# A nanobody against an HTH LysR-type domain

The target was an HTH LysR-type domain-containing protein from Pseudomonadota.

Target sequence: MDTKWLEDFVSLAETRSFSRSAQLRHITQSAFSRRIQSLEAWAGTDLINRSSYPTTLTPAGEVLHAKALELLQSLQSIKSEMKDEHDPKSDNHPA

Starting nanobody, numbered sequentially along the chain: QVQLVESGGGLVQPGRSLRLSCAASGYLLDLLTRAWYRQAPGKQRELVASITADGIADYADSVKGRFTISRDNGKNTVYLQMNSLKPEDTAVYYCNVLNYNYWGQGTQVTVSS

In silico complex, binder last:
Amino acid sequence: MDTKWLEDFVSLAETRSFSRSAQLRHITQSAFSRRIQSLEAWAGTDLINRSSYPTTLTPAGEVLHAKALELLQSLQSIKSEMKDEHDPKSDNHPA
Amino acid sequence: QVQLVESGGGLVQPGRSLRLSCAASGYLLDLLTRAWYRQAPGKQRELVASITADGIADYADSVKGRFTISRDNGKNTVYLQMNSLKPEDTAVYYCNVLNYNYWGQGTQVTVSS
Repeated sequence: MDTKWLEDFVSLAETRSFSRSAQLRHITQSAFSRRIQSLEAWAGTDLINRSSYPTTLTPAGEVLHAKALELLQSLQSIKSEMKDEHDPKSDNHPA
Repeated sequence: QVQLVESGGGLVQPGRSLRLSCAASGYLLDLLTRAWYRQAPGKQRELVASITADGIADYADSVKGRFTISRDNGKNTVYLQMNSLKPEDTAVYYCNVLNYNYWGQGTQVTVSS
């Protein structure tokens, strides 16, 4: 699972449009659609109801959406913590 | 973590203008709808304006034509230009990420002679 797929999903839930989200994510609509399909394969179920206009989320998609941004924030925070362990500001202080 | 900081509030006379700013930090906020709410003393917090990631703005009827929301994604900042201020606009103004529980501390706007 690539976190970029989850970012795409957050955008799609916001815009309800594959074409608008692909534009915002700066990729082609076909690439965007394949990345959403990859996320659904990872999830083991459909997350998007493609038969509706505008696009809606499946019940599983709603579950993921309720947590998606918080997960992404936490991953960014974890990355920052790992960098601080290797490069802490105060460790170079001469005694 | 998402942090939102409002600024630009103050005491002004009716008919004057203020520009509020919401500086934000946090991941992926440029893909989300940003909003301004306000809360007058003893009243419920109400949506004033929102702006989508691609710049589509919407306004409460009470402020339409007087207020303008805008965003600068490069600075992760949202603005509320408030013209022709009325005493009824007196409130604490909060910025928010629409449909998420991310709020700033608020900035006081007081419109009084």

All structures and binding changes were computational predictions, not laboratory measurements.

## 1. Y102G

Y102G, compared with the starting design as the reference, was predicted to reduce affinity sharply. In the binder's CDR3, Tyr102 had rested against target Leu69. Glycine offered no side chain to cover that leucine and may have loosened the loop. The mutant could not be placed reliably on the target.

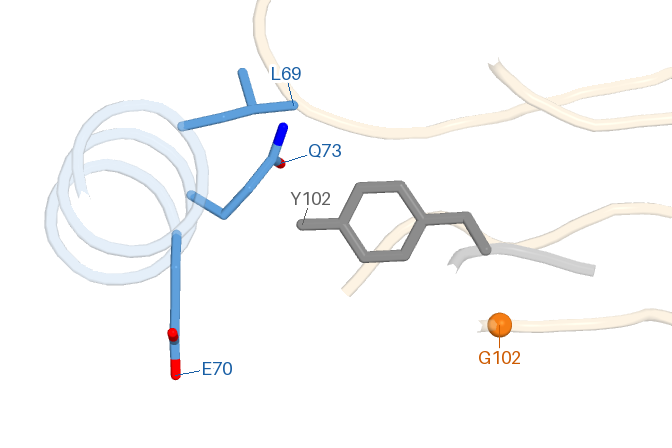
Y102G near target Leu69, Glu70 and Gln73, with the mutant laid onto the reference pose (old side chain gray, new orange, target blue). The close-ups each come from a single predicted structure, whose polar contacts are dashed; the text goes by what most predictions agree on, which may be fewer bonds.

## 2. Y27P

All told, the Y27P mutant was expected to bind far more weakly. In CDR1, Tyr27 had hydrogen-bonded to target Glu7 and lain against Glu7, Leu72 and Gln76, with a backbone hydrogen bond to target Gln73. Proline lacks both the aromatic ring and a backbone NH, so either packing or backbone bonding could have suffered. No dependable pose emerged.

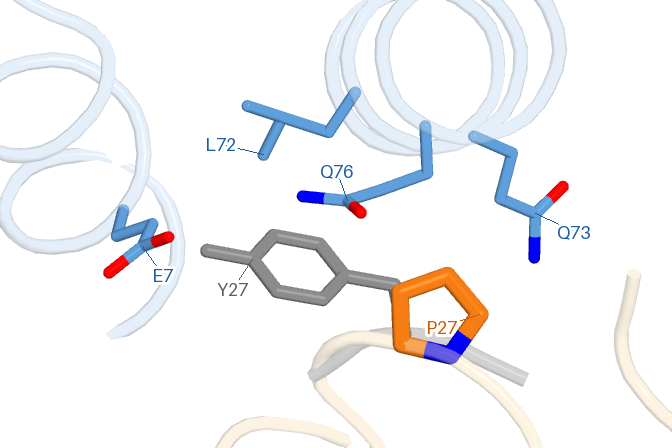
Y27P beside target Glu7, Leu72, Gln73 and Gln76.

## 3. Y27N/D54T/Y100H

The Y27N/D54T/Y100H change seemed to hurt predicted binding badly. Besides shrinking Tyr27, it removed the charge of CDR2's Asp54, which had formed a salt bridge with target Arg20. It also replaced CDR3's Tyr100, which had hydrogen-bonded to target His65 and touched Leu69. The resulting pose was uncertain, and no single replacement could be blamed.

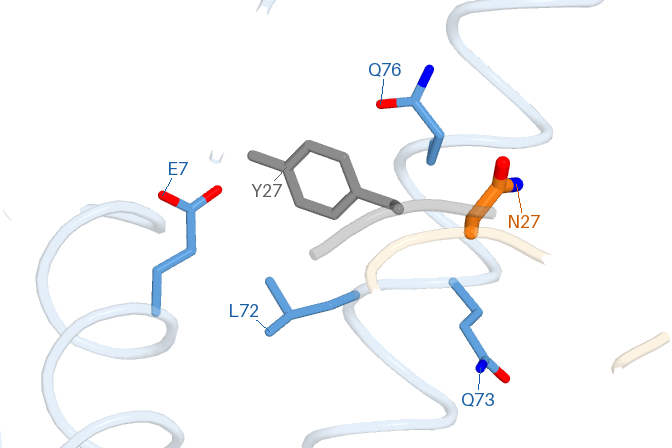
Y27N with target Glu7, Leu72, Gln73 and Gln76.

## 4. L28F/L32F/I56W

L28F/L32F/I56W was predicted to enhance affinity relative to the reference, and became the new reference. In CDR1, Leu28 had touched target Glu7, Leu69 and Leu72; Phe28 exchanged Leu69 for Gln76. Binder Leu32 had reached only target Leu69, whereas Phe32 also met Val10, Ala68 and Leu72. In CDR2, Ile56 had grazed target Arg20, and Trp56 settled against it.

The larger rings plausibly covered more of the target's helical surface, outweighing the loss of binder Tyr27's contacts with target Glu7 and Leu72. This mutant alone could not apportion the credit.

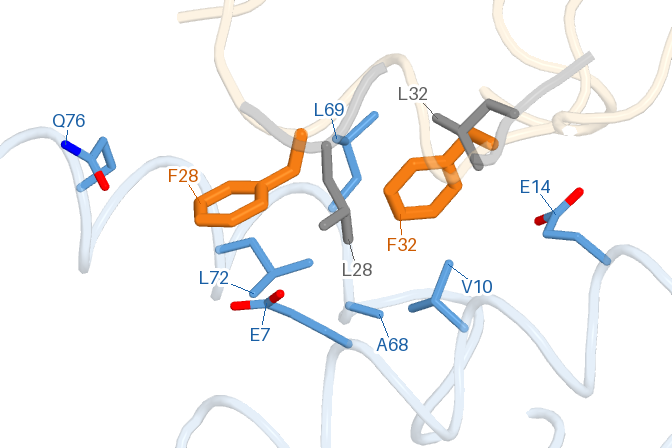
L28F and L32F among target Glu7, Val10, Leu69, Leu72 and Gln76.

## 5. A53G

On balance, the A53G mutant was modelled as binding more strongly, and was carried forward. Alanine and glycine at this CDR2 position both only brushed target Leu24. Elsewhere, binder Tyr27 gained packing against target Gln73, and binder Asp54 lost it against Leu24. Glycine may have let the loop relax, but the contacts gave no clear explanation.

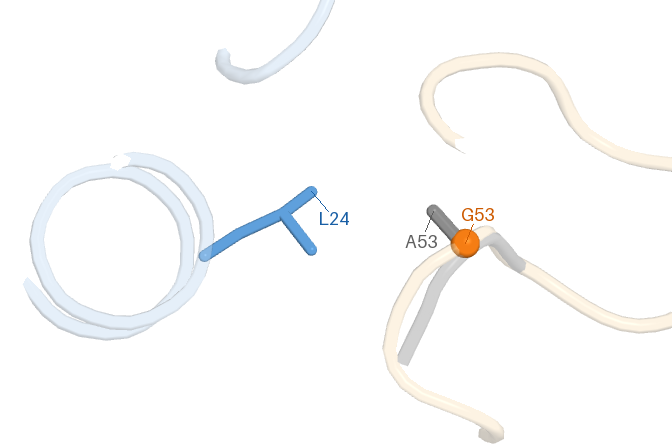
A53G next to target Leu24.

## 6. W56S

The W56S change appeared to hurt greatly in the prediction. Binder Trp56 had lain against target Arg20, which serine scarcely reached. A broad aromatic face suits arginine's flat, charged group and its aliphatic stem, and this isolated replacement suggested that such cover mattered.

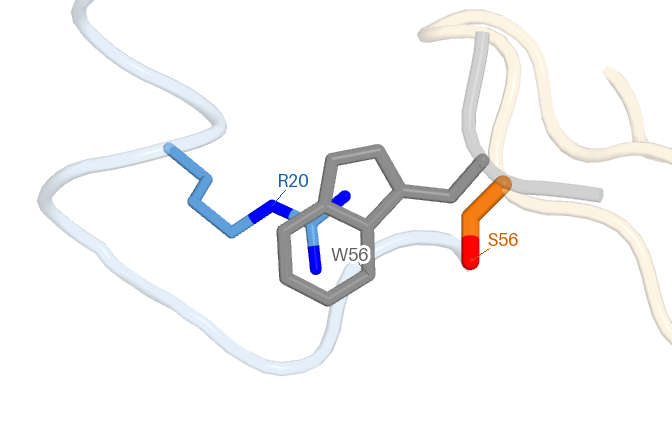
W56S beside target Arg20.

## 7. F32L

F32L, set against the reference, was predicted to reduce affinity substantially. Binder Phe32 had spanned target Val10, Leu69 and Leu72, while leucine touched Glu14 and Leu69. Binder Tyr27 recovered its hydrogen bond to target Glu7, but binder Phe28 lost Gln76 and Leu31 lost Glu7. Leucine was apparently too small to bridge the hydrophobic patch.

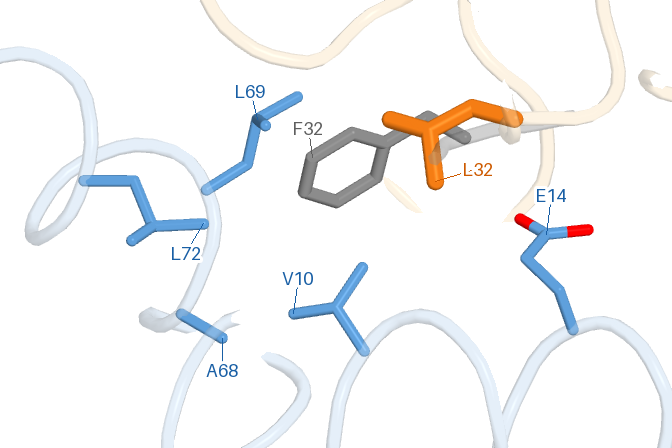
F32L among target Val10, Glu14, Ala68, Leu69 and Leu72.

## 8. D30H

Overall, the D30H mutant was expected to bind more strongly, and it became the reference. Neither aspartate nor histidine at this CDR1 position made lasting contact with the target, so the contacts did not explain the gain. Removing a negative charge from a loop facing target Glu7 and Glu14 was one possible cause.

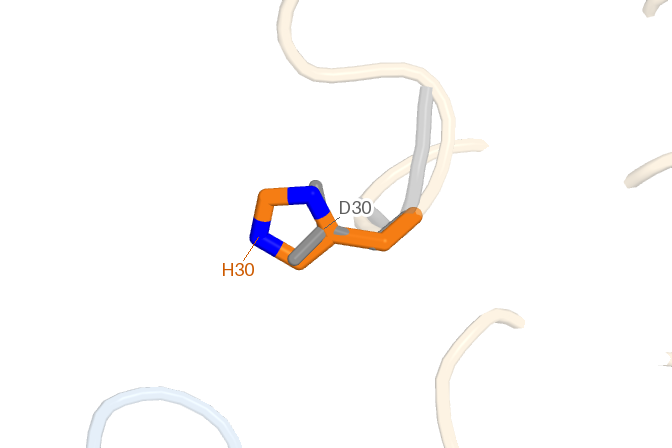
D30H, with no target residue close enough to be drawn.

## 9. W56D

The W56D change seemed to hurt predicted binding severely. Like tryptophan, binder Asp56 touched target Arg20, and it even added a salt bridge. Together with the serine result, this suggested that the position needed a large ring more than a complementary charge. Exposed salt bridges often gain little, because both partners must shed water.

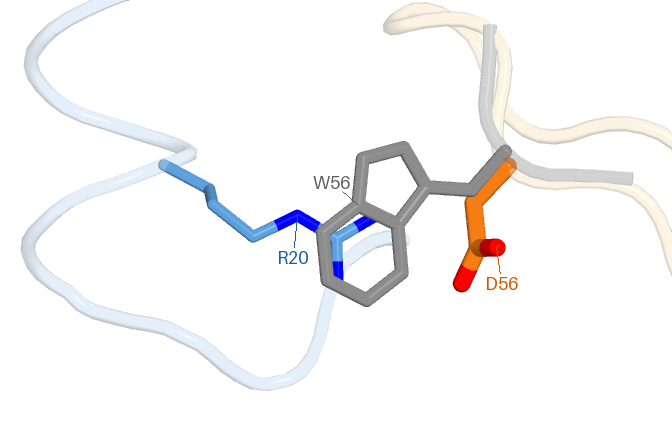
W56D beside target Arg20.

## 10. G26N/Y27Q/F32Y

G26N/Y27Q/F32Y was predicted to lower affinity far below that of the reference. In CDR1, Gly26 had grazed target Gln73, whereas Asn26 met Leu69. Binder Gln27 lost tyrosine's hold on target Gln73 and only skimmed Gln76. Binder Tyr32 kept target Val10 and Leu69, added Glu14 and hydrogen-bonded to the Leu69 backbone, but lost Leu72.

Binder Val97 and Tyr100 also left target Leu69. The new hydrogen bond apparently could not offset the disturbed packing, though the replacements' separate effects remained unknown.

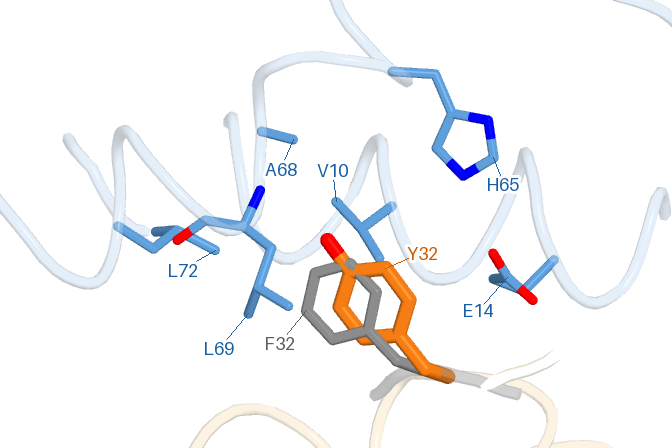
F32Y among target Val10, Glu14, His65, Leu69 and Leu72.

## 11. L31I/F32L/W56S

Taken together, L31I/F32L/W56S gave a mutant modelled as binding much more weakly. In CDR1, Leu31 had touched target Glu7, while Ile31 met Ser11 and Leu24 instead. Binder Leu32 retained only target Leu69, and binder Ser56 lost Arg20. Since F32L and W56S had each been costly alone, little could be inferred about isoleucine.

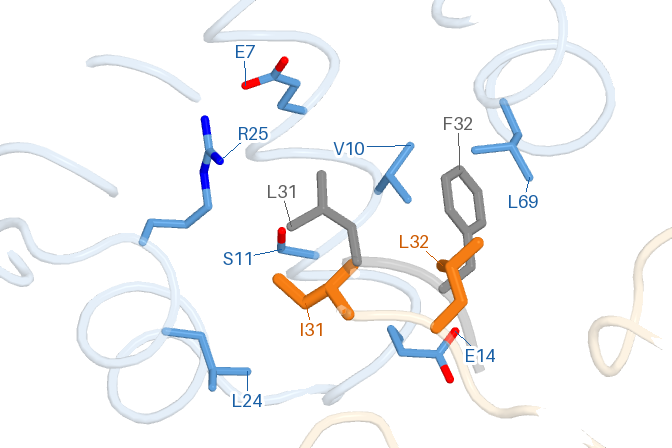
L31I and F32L near target Glu7, Val10, Ser11, Leu24 and Leu69.

## 12. T52F

The T52F change seemed to hurt predicted binding, though less drastically. In CDR2, Thr52 had lightly touched target Glu14 and Arg20, and phenylalanine pressed against Glu14. The ring may have crowded or partly buried this carboxylate, the hydrogen-bond partner of binder Thr33, without offering a polar group in return.

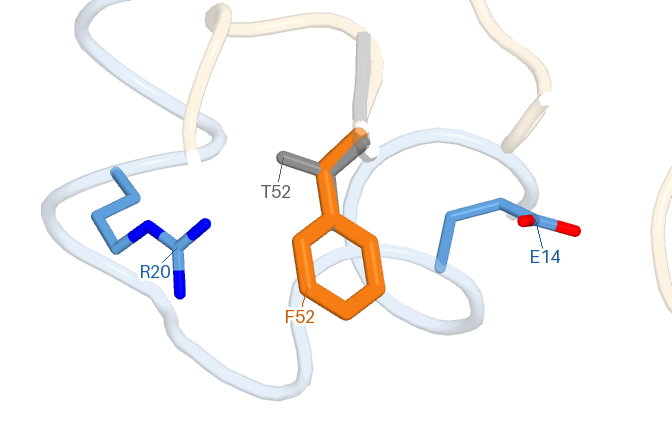
T52F between target Glu14 and Arg20.

## 13. F28L/F32L/W56S

F28L/F32L/W56S, compared with the reference, was predicted to reduce affinity greatly. Binder Leu28 kept target Glu7 but traded Leu72 and Gln76 for Leu69. Binder Leu32 gave up target Val10 and Leu72 for Glu14, and binder Ser56 no longer held Arg20. The other two replacements could account for the decline, so the value of Phe28 remained unresolved.

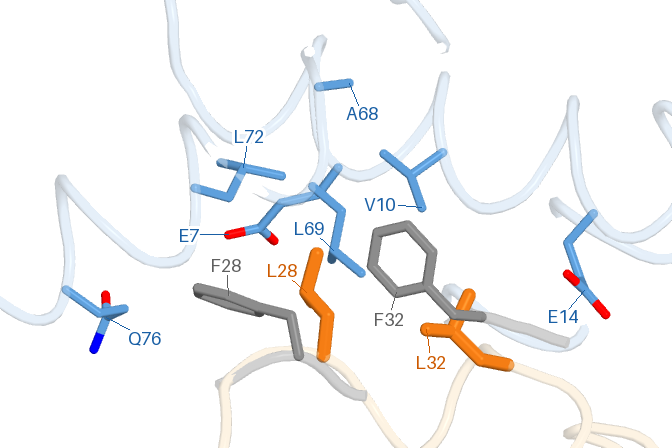
F28L and F32L among target Glu7, Val10, Leu69, Leu72 and Gln76.

## 14. F32L

All told, the F32L mutant, now made with binder His30 present, was expected to bind far more weakly. Leucine again lost target Val10 and Leu72 while touching Glu14 and Leu69. Binder Phe28 picked up Val10 and binder Tyr27 regained Glu7 and Leu72, but these adjustments apparently could not substitute for the ring at position 32.

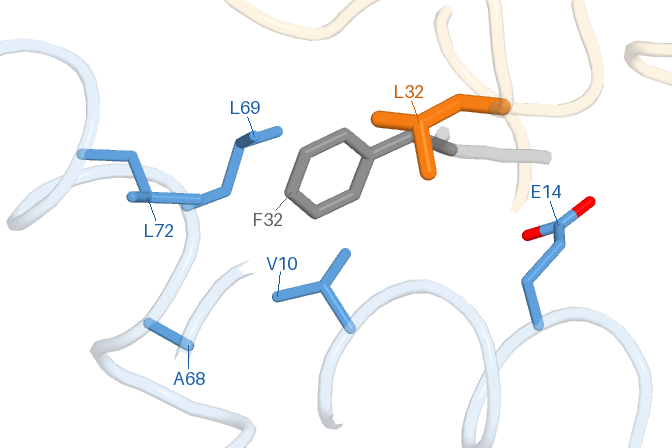
F32L with target Val10, Glu14, Ala68, Leu69 and Leu72.

## 15. Y27R/D54Y/Y102F

The Y27R/D54Y/Y102F change appeared to hurt heavily in the prediction. Binder Arg27 kept the backbone hydrogen bond to target Gln73 and added a hydrogen bond to Gln76. Binder Tyr54 exchanged the salt bridge with target Arg20 for contact with Thr15 and Leu24. Binder Phe102 shifted from target Leu69 to Glu70, and binder Tyr100 lost its hydrogen bond to target His65. Any of these losses could have contributed.

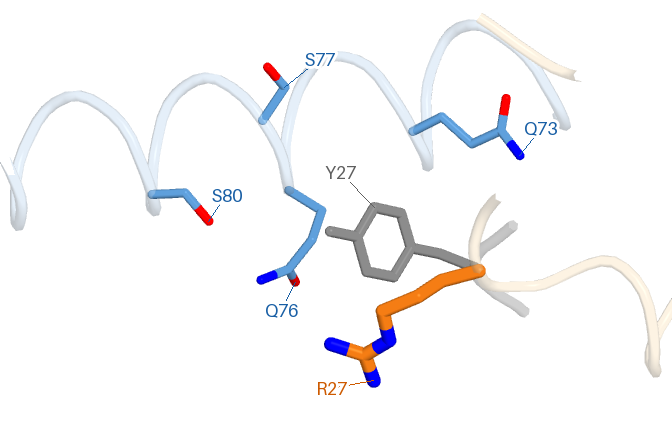
Y27R near target Gln73, Gln76, Ser77 and Ser80.

## 16. D54S

D54S was predicted to reduce affinity markedly relative to the reference. Binder Asp54's salt bridge with target Arg20 disappeared, and serine made only glancing contact with Thr15 and Arg20. Binder Tyr100 also lost target Ala66. This single replacement suggested that the negative charge mattered here, consistent with the mutants carrying threonine or tyrosine.

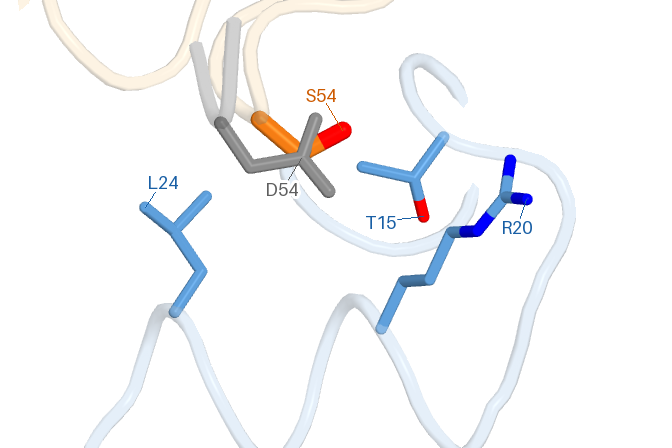
D54S near target Thr15, Arg20 and Leu24.

## The best design

The best design carried L28F/D30H/L32F/A53G/I56W. It had a confidently modelled interface and was predicted to bind far better than the starting nanobody.

Final sequence: QVQLVESGGGLVQPGRSLRLSCAASGYFLHLFTRAWYRQAPGKQRELVASITGDGWADYADSVKGRFTISRDNGKNTVYLQMNSLKPEDTAVYYCNVLNYNYWGQGTQVTVSS

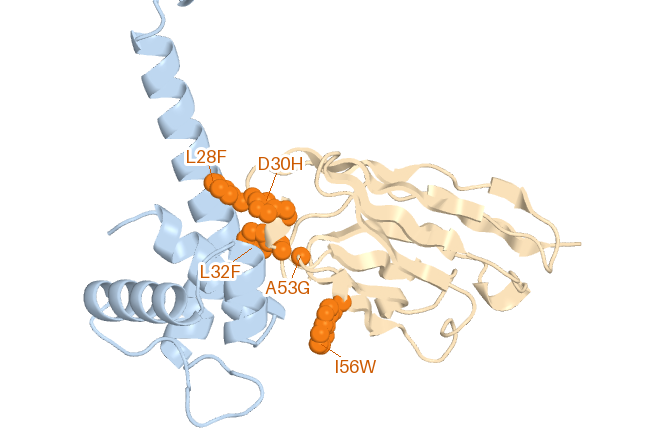
The final complex, with the target pale blue, the binder pale orange and the side chains that differ from the start as orange spheres.

## What the predictions favored

The predictions favored aromatic cover of the target's hydrophobic helical patch. Binder Phe32 spanned target Val10, Leu69 and Leu72, while binder Val2, Val97, Tyr100 and Tyr102 gathered around Leu69. Binder Tyr27 lay along target Gln73 and Gln76, and binder Phe28, never tested alone, covered Glu7, Leu72 and Gln76.

Target Arg20 was best served by an acid at binder position 54 and a large ring at 56. Hydrogen bonds from binder Thr33 to target Glu14, and from binder Tyr100 to target His65, accompanied this packing. Binder Gly53 and His30 were also preferred, for unclear reasons.

The predictions argued against smaller side chains at binder positions 32, 56 and 102, proline at 27, a bulky ring at 52, and loss of the charge at 54. A new hydrogen bond or salt bridge did not rescue any mutant that gave up one of the reference's aromatic side chains.